Tuning an antibody against ribosomal protein bL25

The target is large ribosomal subunit protein bL25 from Cyanobacteriota: MALTVETKKRPEGSKPKALRRAGFIPANLYGHNGRESISLVVDAKVVERLLKAAAVKKTEIELNIPELEWTGKTILQEVQIHPAKGTPYHISFLATAKG

The starting binder is an antibody Fv, with heavy and light variable domains: VH: EVQLVQSGAEVKKPGESLKISCKGSGYSFTYDIIGWVRQMPGKGLEWMGIIIFGFLTTRYSPSFQGQVTISADKSITTAYLQWSSLKASDTAMYYCARSDVYSDDDVRYWGQGTLVTVSS VL: DIVMTQTPLSSPVTLGQPASISCRSSQSVVDLDGDNDLSWLQQRPGQPPRLLIYKASTRLSGVPDRFSGSGAGTDFTLKISRVEAEDVGVYYCMQPLSYNVTFGGGTKVEIK

In silico complex, binder last:
Amino acid sequence: MALTVETKKRPEGSKPKALRRAGFIPANLYGHNGRESISLVVDAKVVERLLKAAAVKKTEIELNIPELEWTGKTILQEVQIHPAKGTPYHISFLATAKG
Amino acid sequence: EVQLVQSGAEVKKPGESLKISCKGSGYSFTYDIIGWVRQMPGKGLEWMGIIIFGFLTTRYSPSFQGQVTISADKSITTAYLQWSSLKASDTAMYYCARSDVYSDDDVRYWGQGTLVTVSS
Amino acid sequence: DIVMTQTPLSSPVTLGQPASISCRSSQSVVDLDGDNDLSWLQQRPGQPPRLLIYKASTRLSGVPDRFSGSGAGTDFTLKISRVEAEDVGVYYCMQPLSYNVTFGGGTKVEIK
Repeated sequence: MALTVETKKRPEGSKPKALRRAGFIPANLYGHNGRESISLVVDAKVVERLLKAAAVKKTEIELNIPELEWTGKTILQEVQIHPAKGTPYHISFLATAKG
Repeated sequence: EVQLVQSGAEVKKPGESLKISCKGSGYSFTYDIIGWVRQMPGKGLEWMGIIIFGFLTTRYSPSFQGQVTISADKSITTAYLQWSSLKASDTAMYYCARSDVYSDDDVRYWGQGTLVTVSS
Repeated sequence: DIVMTQTPLSSPVTLGQPASISCRSSQSVVDLDGDNDLSWLQQRPGQPPRLLIYKASTRLSGVPDRFSGSGAGTDFTLKISRVEAEDVGVYYCMQPLSYNVTFGGGTKVEIK
């Protein structure tokens, strides 16, 4: 069974630092529609659980973006980690199936 | 001009419920973050938790998890702090404070405070 | 939680003389950009708190230049170069990292 992750659209003009202060990790989705990239945010606690359960570039993740009525199969393409704190600060999702 | 206006002072008995409010005006509240701060008589400031309007997501400090409920009504740009059953130890001044996801400063705007007195 | 420790607890000062308030955090407040995420609040008697300084040393617009912040990592200082009567109140340091904000215990500035 694939892991399911609910996401939200990133507020236009928002600052990554401010989003992280509010408990969100900035993220992107690629590969769902050509070269299009969707800017997202994910709850930091959800990201923490996700990274414990999933392997980068391997584990299939069902990504849900309710605001866009979009759901699709993805992988964690990249996770950017704070080198001193060891905490994630950005996540990239790559769609693995065309919709 | 950004303003946060809180509901008026409350005098309550132990066991009663209470919901106090913080209404924002003078700016768009789409992705505003409203935090609640308790100040017990003669004591310092304690962070209780936040609500993020754009996501309607609440987060509580560990000390307040399960003790209060933070909520909001986006249509009237109002955040709420509520108790199902007040205790005498809830006697305090309660402030709301505003942050957003667009600026580097934090808690720039504060409400005037709501004094809650809980006594037999 | 990041514990914020302020000293002194009380700072009685003669009008026109300087005041200095120290804040120490239990862990570094440096963010990804290298900024020291440490704020200073003022609470005058009977009033809500007011933001004075953020990012350790950046004064909020409208805050008099007699207020200055300094420090890095875990050790921070708020200075008032010449205390005025309106500066009486309690000063708090605050770390705004994430939704679990923590405050120092406060330092009361009062006129001798």

The site centres on a target helix carrying positively charged K17, R20 and R21, with K15 and K85 on nearby loops. Beside it, P11, F24 and V41 offer a nonpolar surface bordered by acidic D43.

Antibody residues are always labelled heavy or light, and unlabelled residues belong to the target. Numbering runs sequentially along each chain, with no antibody scheme. All structures and binding changes here are computed, and none is confirmed by measurement. Each variant is built on the best design so far, called the baseline, and compared with it.

1. Problem: Is heavy D104T + heavy D105N predicted to be better, worse or a tie? Solution: A tie, so the starting design remains the baseline. Heavy position 104, in CDR-H3, trades a salt bridge to K15 for packing against K17, while heavy 105 loses only a glancing contact with R21. Together, these negative charges appear dispensable here.

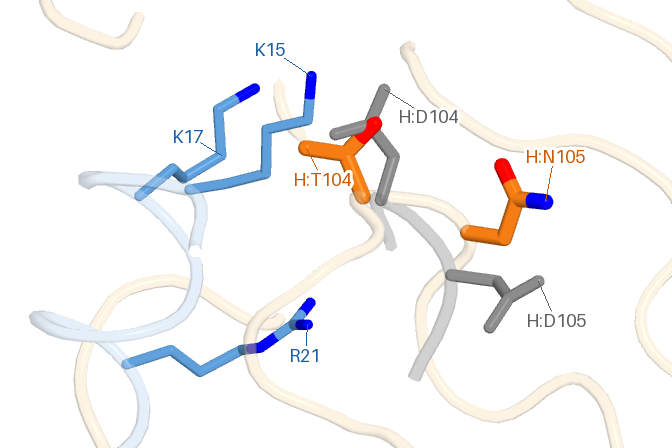
Heavy D104T + heavy D105N near K15, K17 and R21, with old side chains in gray, new ones in orange and target residues in blue. Only one of the repeated predictions is pictured each time, with dashes for its possible hydrogen bonds; the description keeps to bonds found in a majority of the models.

2. Problem: Does heavy R59L + light K55L bind more tightly than the baseline? Solution: No, it is predicted to bind about as tightly. Leucine cannot reproduce heavy R59's salt bridge to D43 or its hydrogen bonds to the A22 and G23 backbone. However, light L55 rests against K17, and light D33 gains a salt bridge to it. Removing a positive charge near K17 may offset the lost arginine.

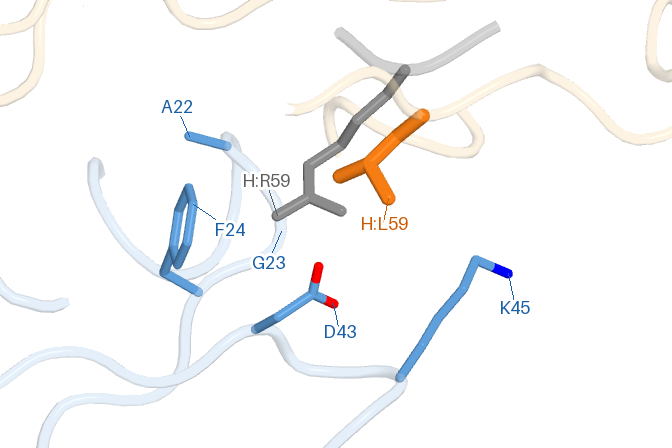
Heavy R59L beside A22, G23, F24 and D43.

3. Problem: Would heavy I50L + light Y99T count as affinity maturation? Solution: No, predicted affinity stays flat. Heavy I50 only grazes A22, so has little to lose. In CDR-L3, light T99 gives up the tyrosine's packing against G23 and its backbone hydrogen bond with R21. The contacts do not explain why that is tolerated.

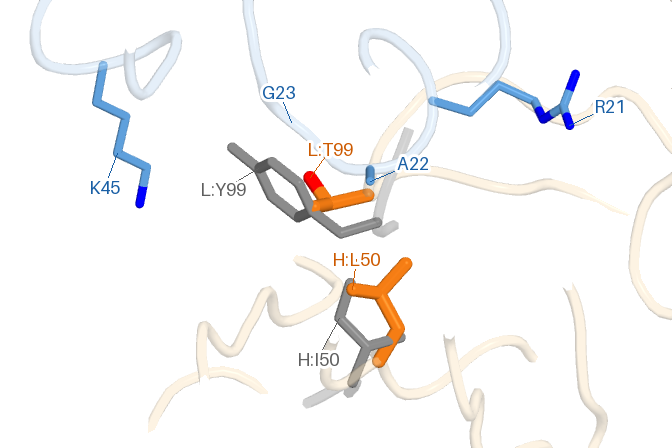
Heavy I50L + light Y99T around R21, A22 and G23.

4. Problem: Does light D35G + light L97W improve the fit at the interface? Solution: No, modelled binding is essentially unchanged. Glycine removes a CDR-L1 salt bridge to K17, while the large tryptophan lies against K85, which leucine hardly reaches. The loss and gain may cancel.

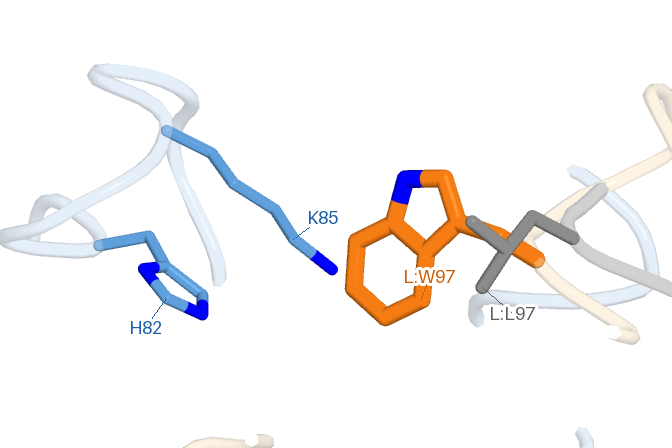
Light L97W next to H82 and K85.

5. Problem: Better, worse or a tie for heavy Y31F + heavy D32N? Solution: A predicted tie. Either ring at heavy 31 in CDR-H1 sits against P11, suggesting that the tyrosine hydroxyl adds little. Heavy 32 makes no lasting target contact as either aspartate or asparagine.

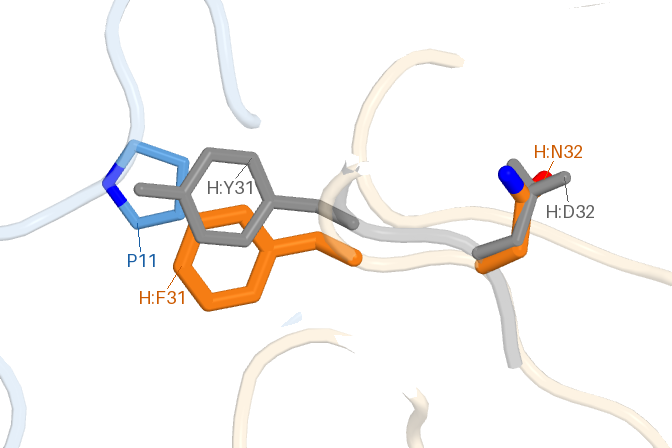
Heavy Y31F + heavy D32N with P11.

6. Problem: Does heavy S103T + light L32E tighten binding? Solution: No, computed binding is about level. Light L32 lies against R20, H82 and Y89; glutamate lets go of Y89 but pairs its charge with R20. Meanwhile, R21 loses its hydrogen bond to the heavy 103 backbone and its salt bridge to heavy D106, possibly cancelling that gain.

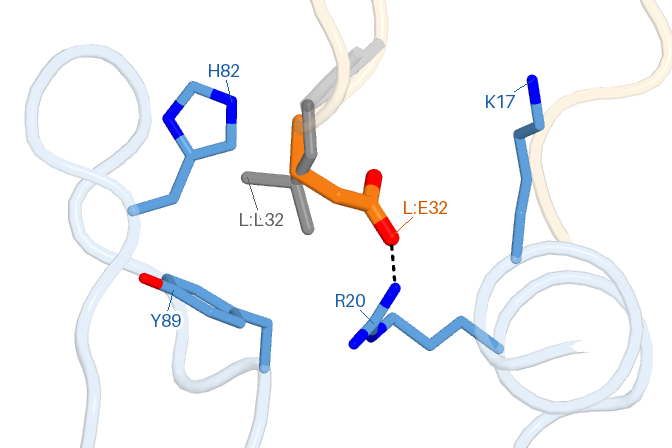
Light L32E among K17, R20, H82 and Y89.

7. Problem: Would light L97F + light Y99V mature affinity? Solution: No, affinity is expected to stay flat. Light F97 reaches K85 more fully than leucine does. Light V99 leans on R21 but lacks the tyrosine's backbone hydrogen bond and G23 contact, and heavy S103 also loses its bond to R21. Again, a pair that puts a ring against K85 brings no net benefit.

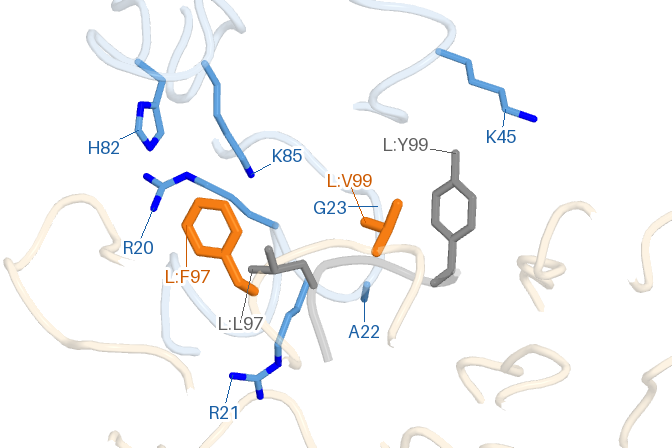
Light L97F + light Y99V near R21, G23 and K85.

8. Problem: Does heavy S103T + light S98G improve complementarity? Solution: No, predicted binding holds steady. This time heavy T103 keeps the backbone hydrogen bond to R21, an interaction that needs no particular side chain. Light 98 only brushes R21 before and after, so the interface scarcely changes.

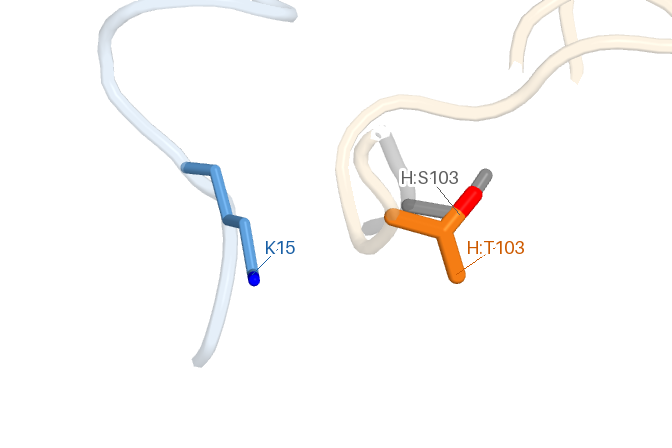
Heavy S103T beside K15.

9. Problem: Does heavy F55I + light Y99L come out better, worse or tied? Solution: Tied, by prediction. In CDR-H2, heavy F55 spans K8, P11, F24 and V41, whereas the smaller isoleucine retains only F24. Light L99 disengages, and heavy R59 loses its hydrogen bonds to the target backbone. New packing, including heavy Y31 against F24 and heavy Y102 against P11, may compensate.

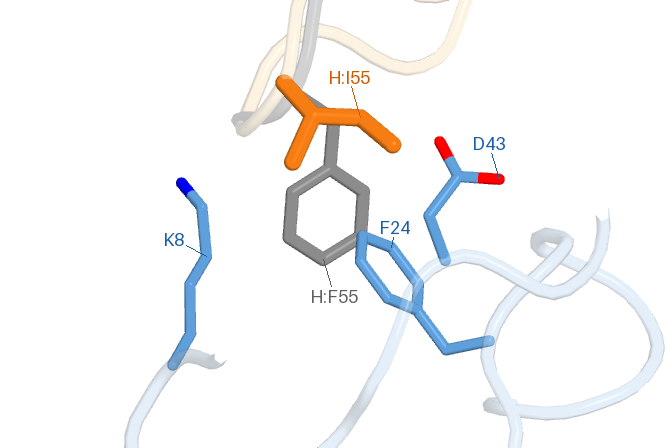
Heavy F55I near K8, F24 and D43, with the old binder laid onto the new pose.

10. Problem: Does heavy T57M + light D31Q hold the target more tightly? Solution: No, about equally in the model. The longer methionine keeps the F24 contact and extends to D43. Neutral light Q31 still touches K17 but cannot form a salt bridge. Light D33 forms one instead, suggesting that the CDR-L1 aspartates can cover for each other.

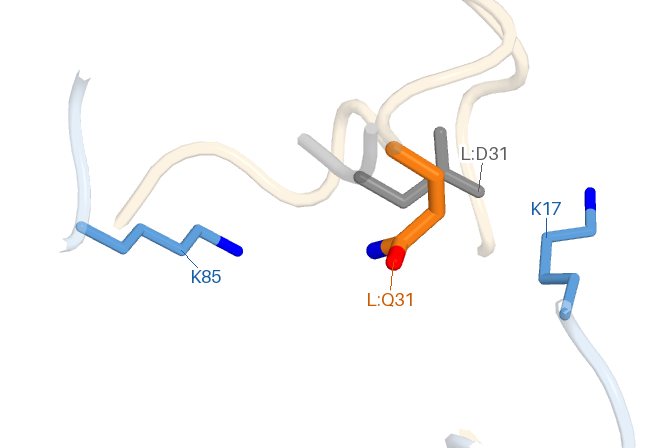
Light D31Q with K17 and K85.

11. Problem: Would heavy T57V + light Y99W be an affinity-maturing change? Solution: Yes, predicted affinity rises, and this variant becomes the baseline. Heavy V57 keeps threonine's contact with F24 while replacing a hydroxyl with a methyl, which may better suit that nonpolar ring. Light W99 preserves the backbone hydrogen bond with R21, which threonine, valine and leucine all lose, and shifts its packing from G23 to A22. Either mutation, or both, could supply the gain.

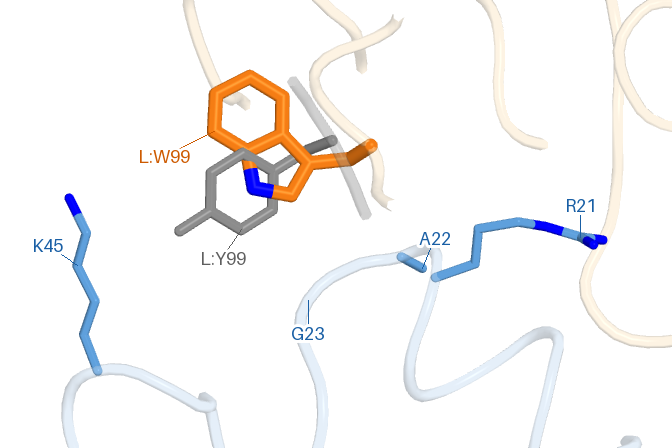
Light Y99W beside R21, A22 and G23.

12. Problem: Does heavy R59Y + heavy Y102H improve the interface? Solution: No, predicted binding worsens sharply. In the baseline, heavy R59 bonds to D43 and the A22 and G23 backbone, while heavy Y102 covers G13 and S14. The variant cannot be placed reliably on the target, so its contacts are unknown. Losing the arginine's charge is one possible cause, but the histidine may also contribute.

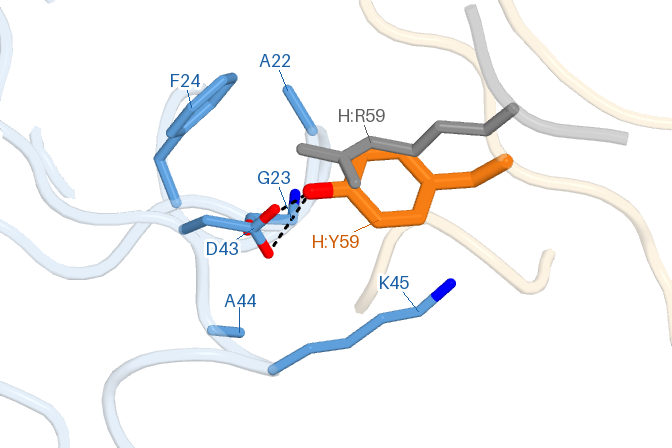
Heavy R59Y with A22, G23, F24 and D43.

13. Problem: Is heavy F55W + light D37W better, worse or a tie? Solution: Better in the prediction, and both mutations join the baseline. Heavy W55 retains the contacts with K8, P11, F24 and V41 and adds a hydrogen bond to E67, something phenylalanine's ring cannot donate. Light W37 exchanges a salt bridge to K17 for packing against R21, whose flat charged group suits an aromatic neighbour. Salt bridges also appear from heavy D104 to R21 and light D33 to K17. Neither tryptophan can be credited alone.

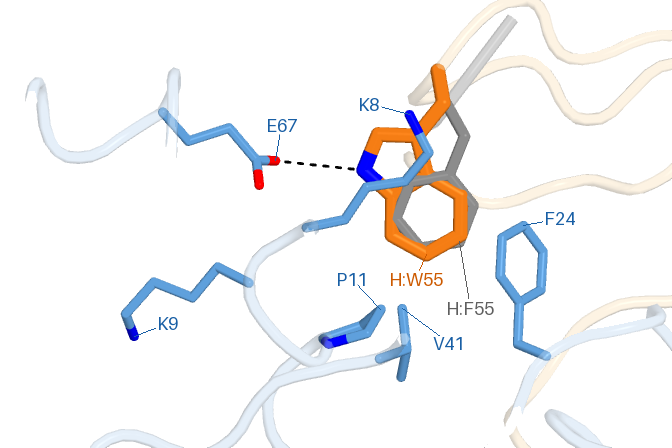
Heavy F55W among K8, P11, F24, V41 and E67.

14. Problem: Does heavy V101T + heavy Y102H bind more tightly than this baseline? Solution: No, it is predicted to bind less tightly. Heavy T101 keeps valine's contacts with S14, K15 and L19, but brings a polar group toward nonpolar L19. Heavy H102 gives up packing against S14 and hydrogen-bonds to the E12 and G13 backbone. R21 loses its bonds to heavy S103 and heavy D104. The new polar contacts apparently fail to repay these changes in CDR-H3.

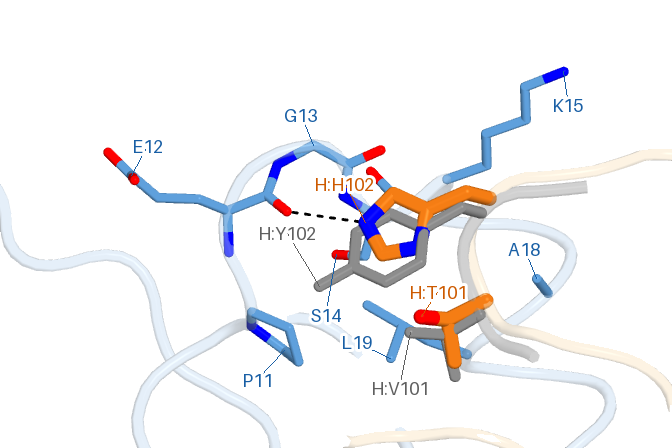
Heavy V101T + heavy Y102H near E12, G13, S14, K15 and L19.

15. Problem: Would light V30L + light D35M mature affinity? Solution: No, it erodes predicted affinity. Light 30 keeps its backbone hydrogen bond to K85, but methionine drops light D35's salt bridge to K17. Variant 4 tolerates that loss, so it is not a sufficient explanation. The bridge may matter more now that light D37 is gone, or the larger side chains may fit poorly.

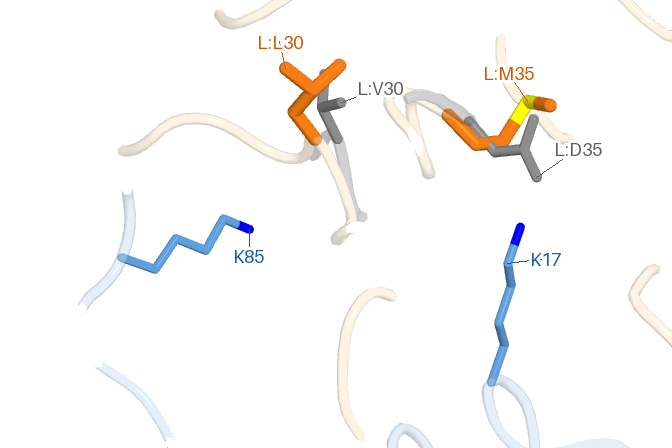
Light V30L + light D35M with K17 and K85.

16. Problem: Does heavy I52A + light D31E improve complementarity? Solution: No, computed binding is far worse. Heavy I52 presses against F24, whereas the short alanine only skims A22. Light E31 still touches K17 but redirects its charge pairing to R20 and K85. Hydrogen bonds from heavy W55 to E67 and heavy R59 to A22 also disappear. A gap beside F24 could unsettle CDR-H2, although the glutamate may share the blame.

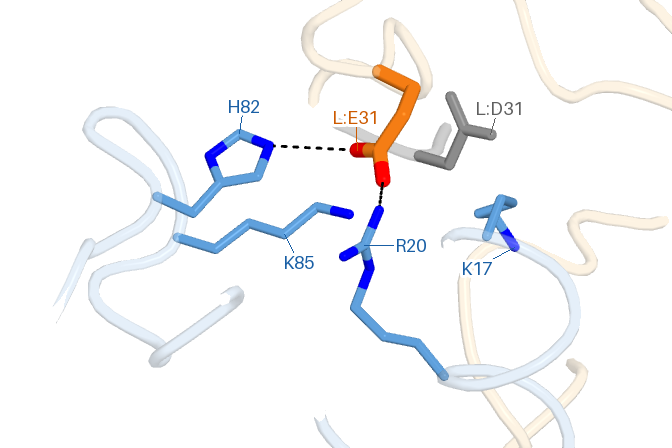
Light D31E among K17, R20, H82 and K85.

17. Problem: Better, worse or a tie for heavy R59L + light L97M? Solution: Much worse, by prediction. Heavy L59 loses the arginine's bonds to A22, G23 and D43, and heavy W55 loses its bond to E67. Light M97, like the leucine it replaces, makes only faint contact. Heavy R59L is tolerated in variant 2, so its cost seems to depend on the accompanying mutation or the baseline.

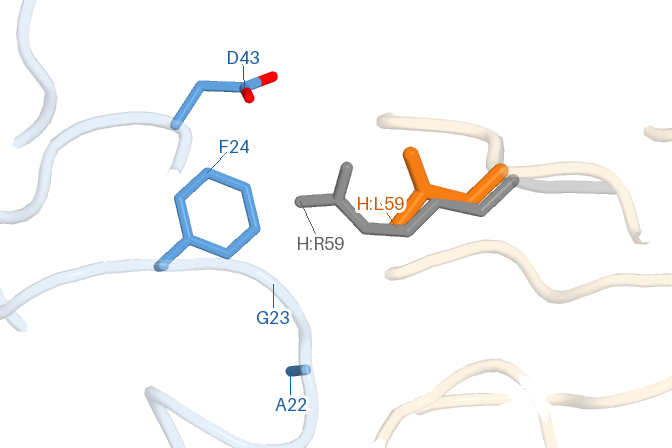
Heavy R59L near A22, G23, F24 and D43.

The best design overall is variant 13, carrying heavy F55W + heavy T57V + light D37W + light Y99W. It is predicted to bind far better than the start, with moderate confidence in the modelled interface.

Its sequence is: VH: EVQLVQSGAEVKKPGESLKISCKGSGYSFTYDIIGWVRQMPGKGLEWMGIIIFGWLVTRYSPSFQGQVTISADKSITTAYLQWSSLKASDTAMYYCARSDVYSDDDVRYWGQGTLVTVSS VL: DIVMTQTPLSSPVTLGQPASISCRSSQSVVDLDGDNWLSWLQQRPGQPPRLLIYKASTRLSGVPDRFSGSGAGTDFTLKISRVEAEDVGVYYCMQPLSWNVTFGGGTKVEIK

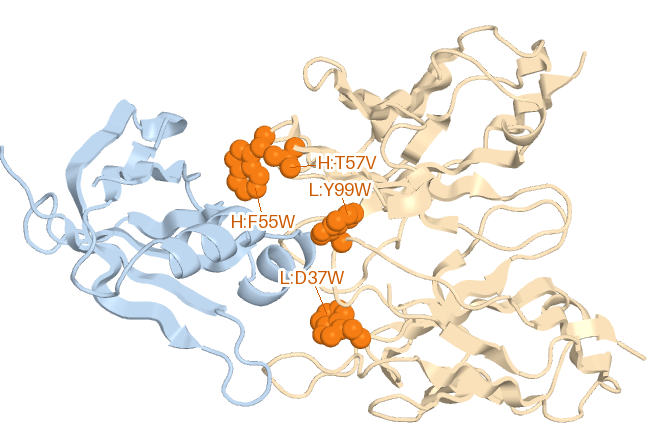
The final complex, with the target in pale blue, the binder in pale orange and side chains that differ from the start as orange spheres.

So what does bL25 want from a binder? Around F24, the predictions favor substantial nonpolar side chains: heavy I52, heavy V57 and heavy W55, which also offers E67 a hydrogen bond. Alongside, they favor positively charged heavy R59 to engage D43 and the target backbone. In CDR-H3, they favor nonpolar heavy V101 against L19 and aromatic heavy Y102 over G13 and S14.

Along the basic helix, the favored design combines rings and acids. Light W37 and light W99 meet R21 and A22, heavy D104 and heavy D106 pair with R21, and light D31, light D33 and light D35 surround K17.

The predictions argue against shrinking heavy I52, replacing heavy R59 without compensation, putting threonine and histidine at heavy 101 and 102, or removing more negative charge near K17. Every variant changes a pair of residues, so each single-position preference remains an inference.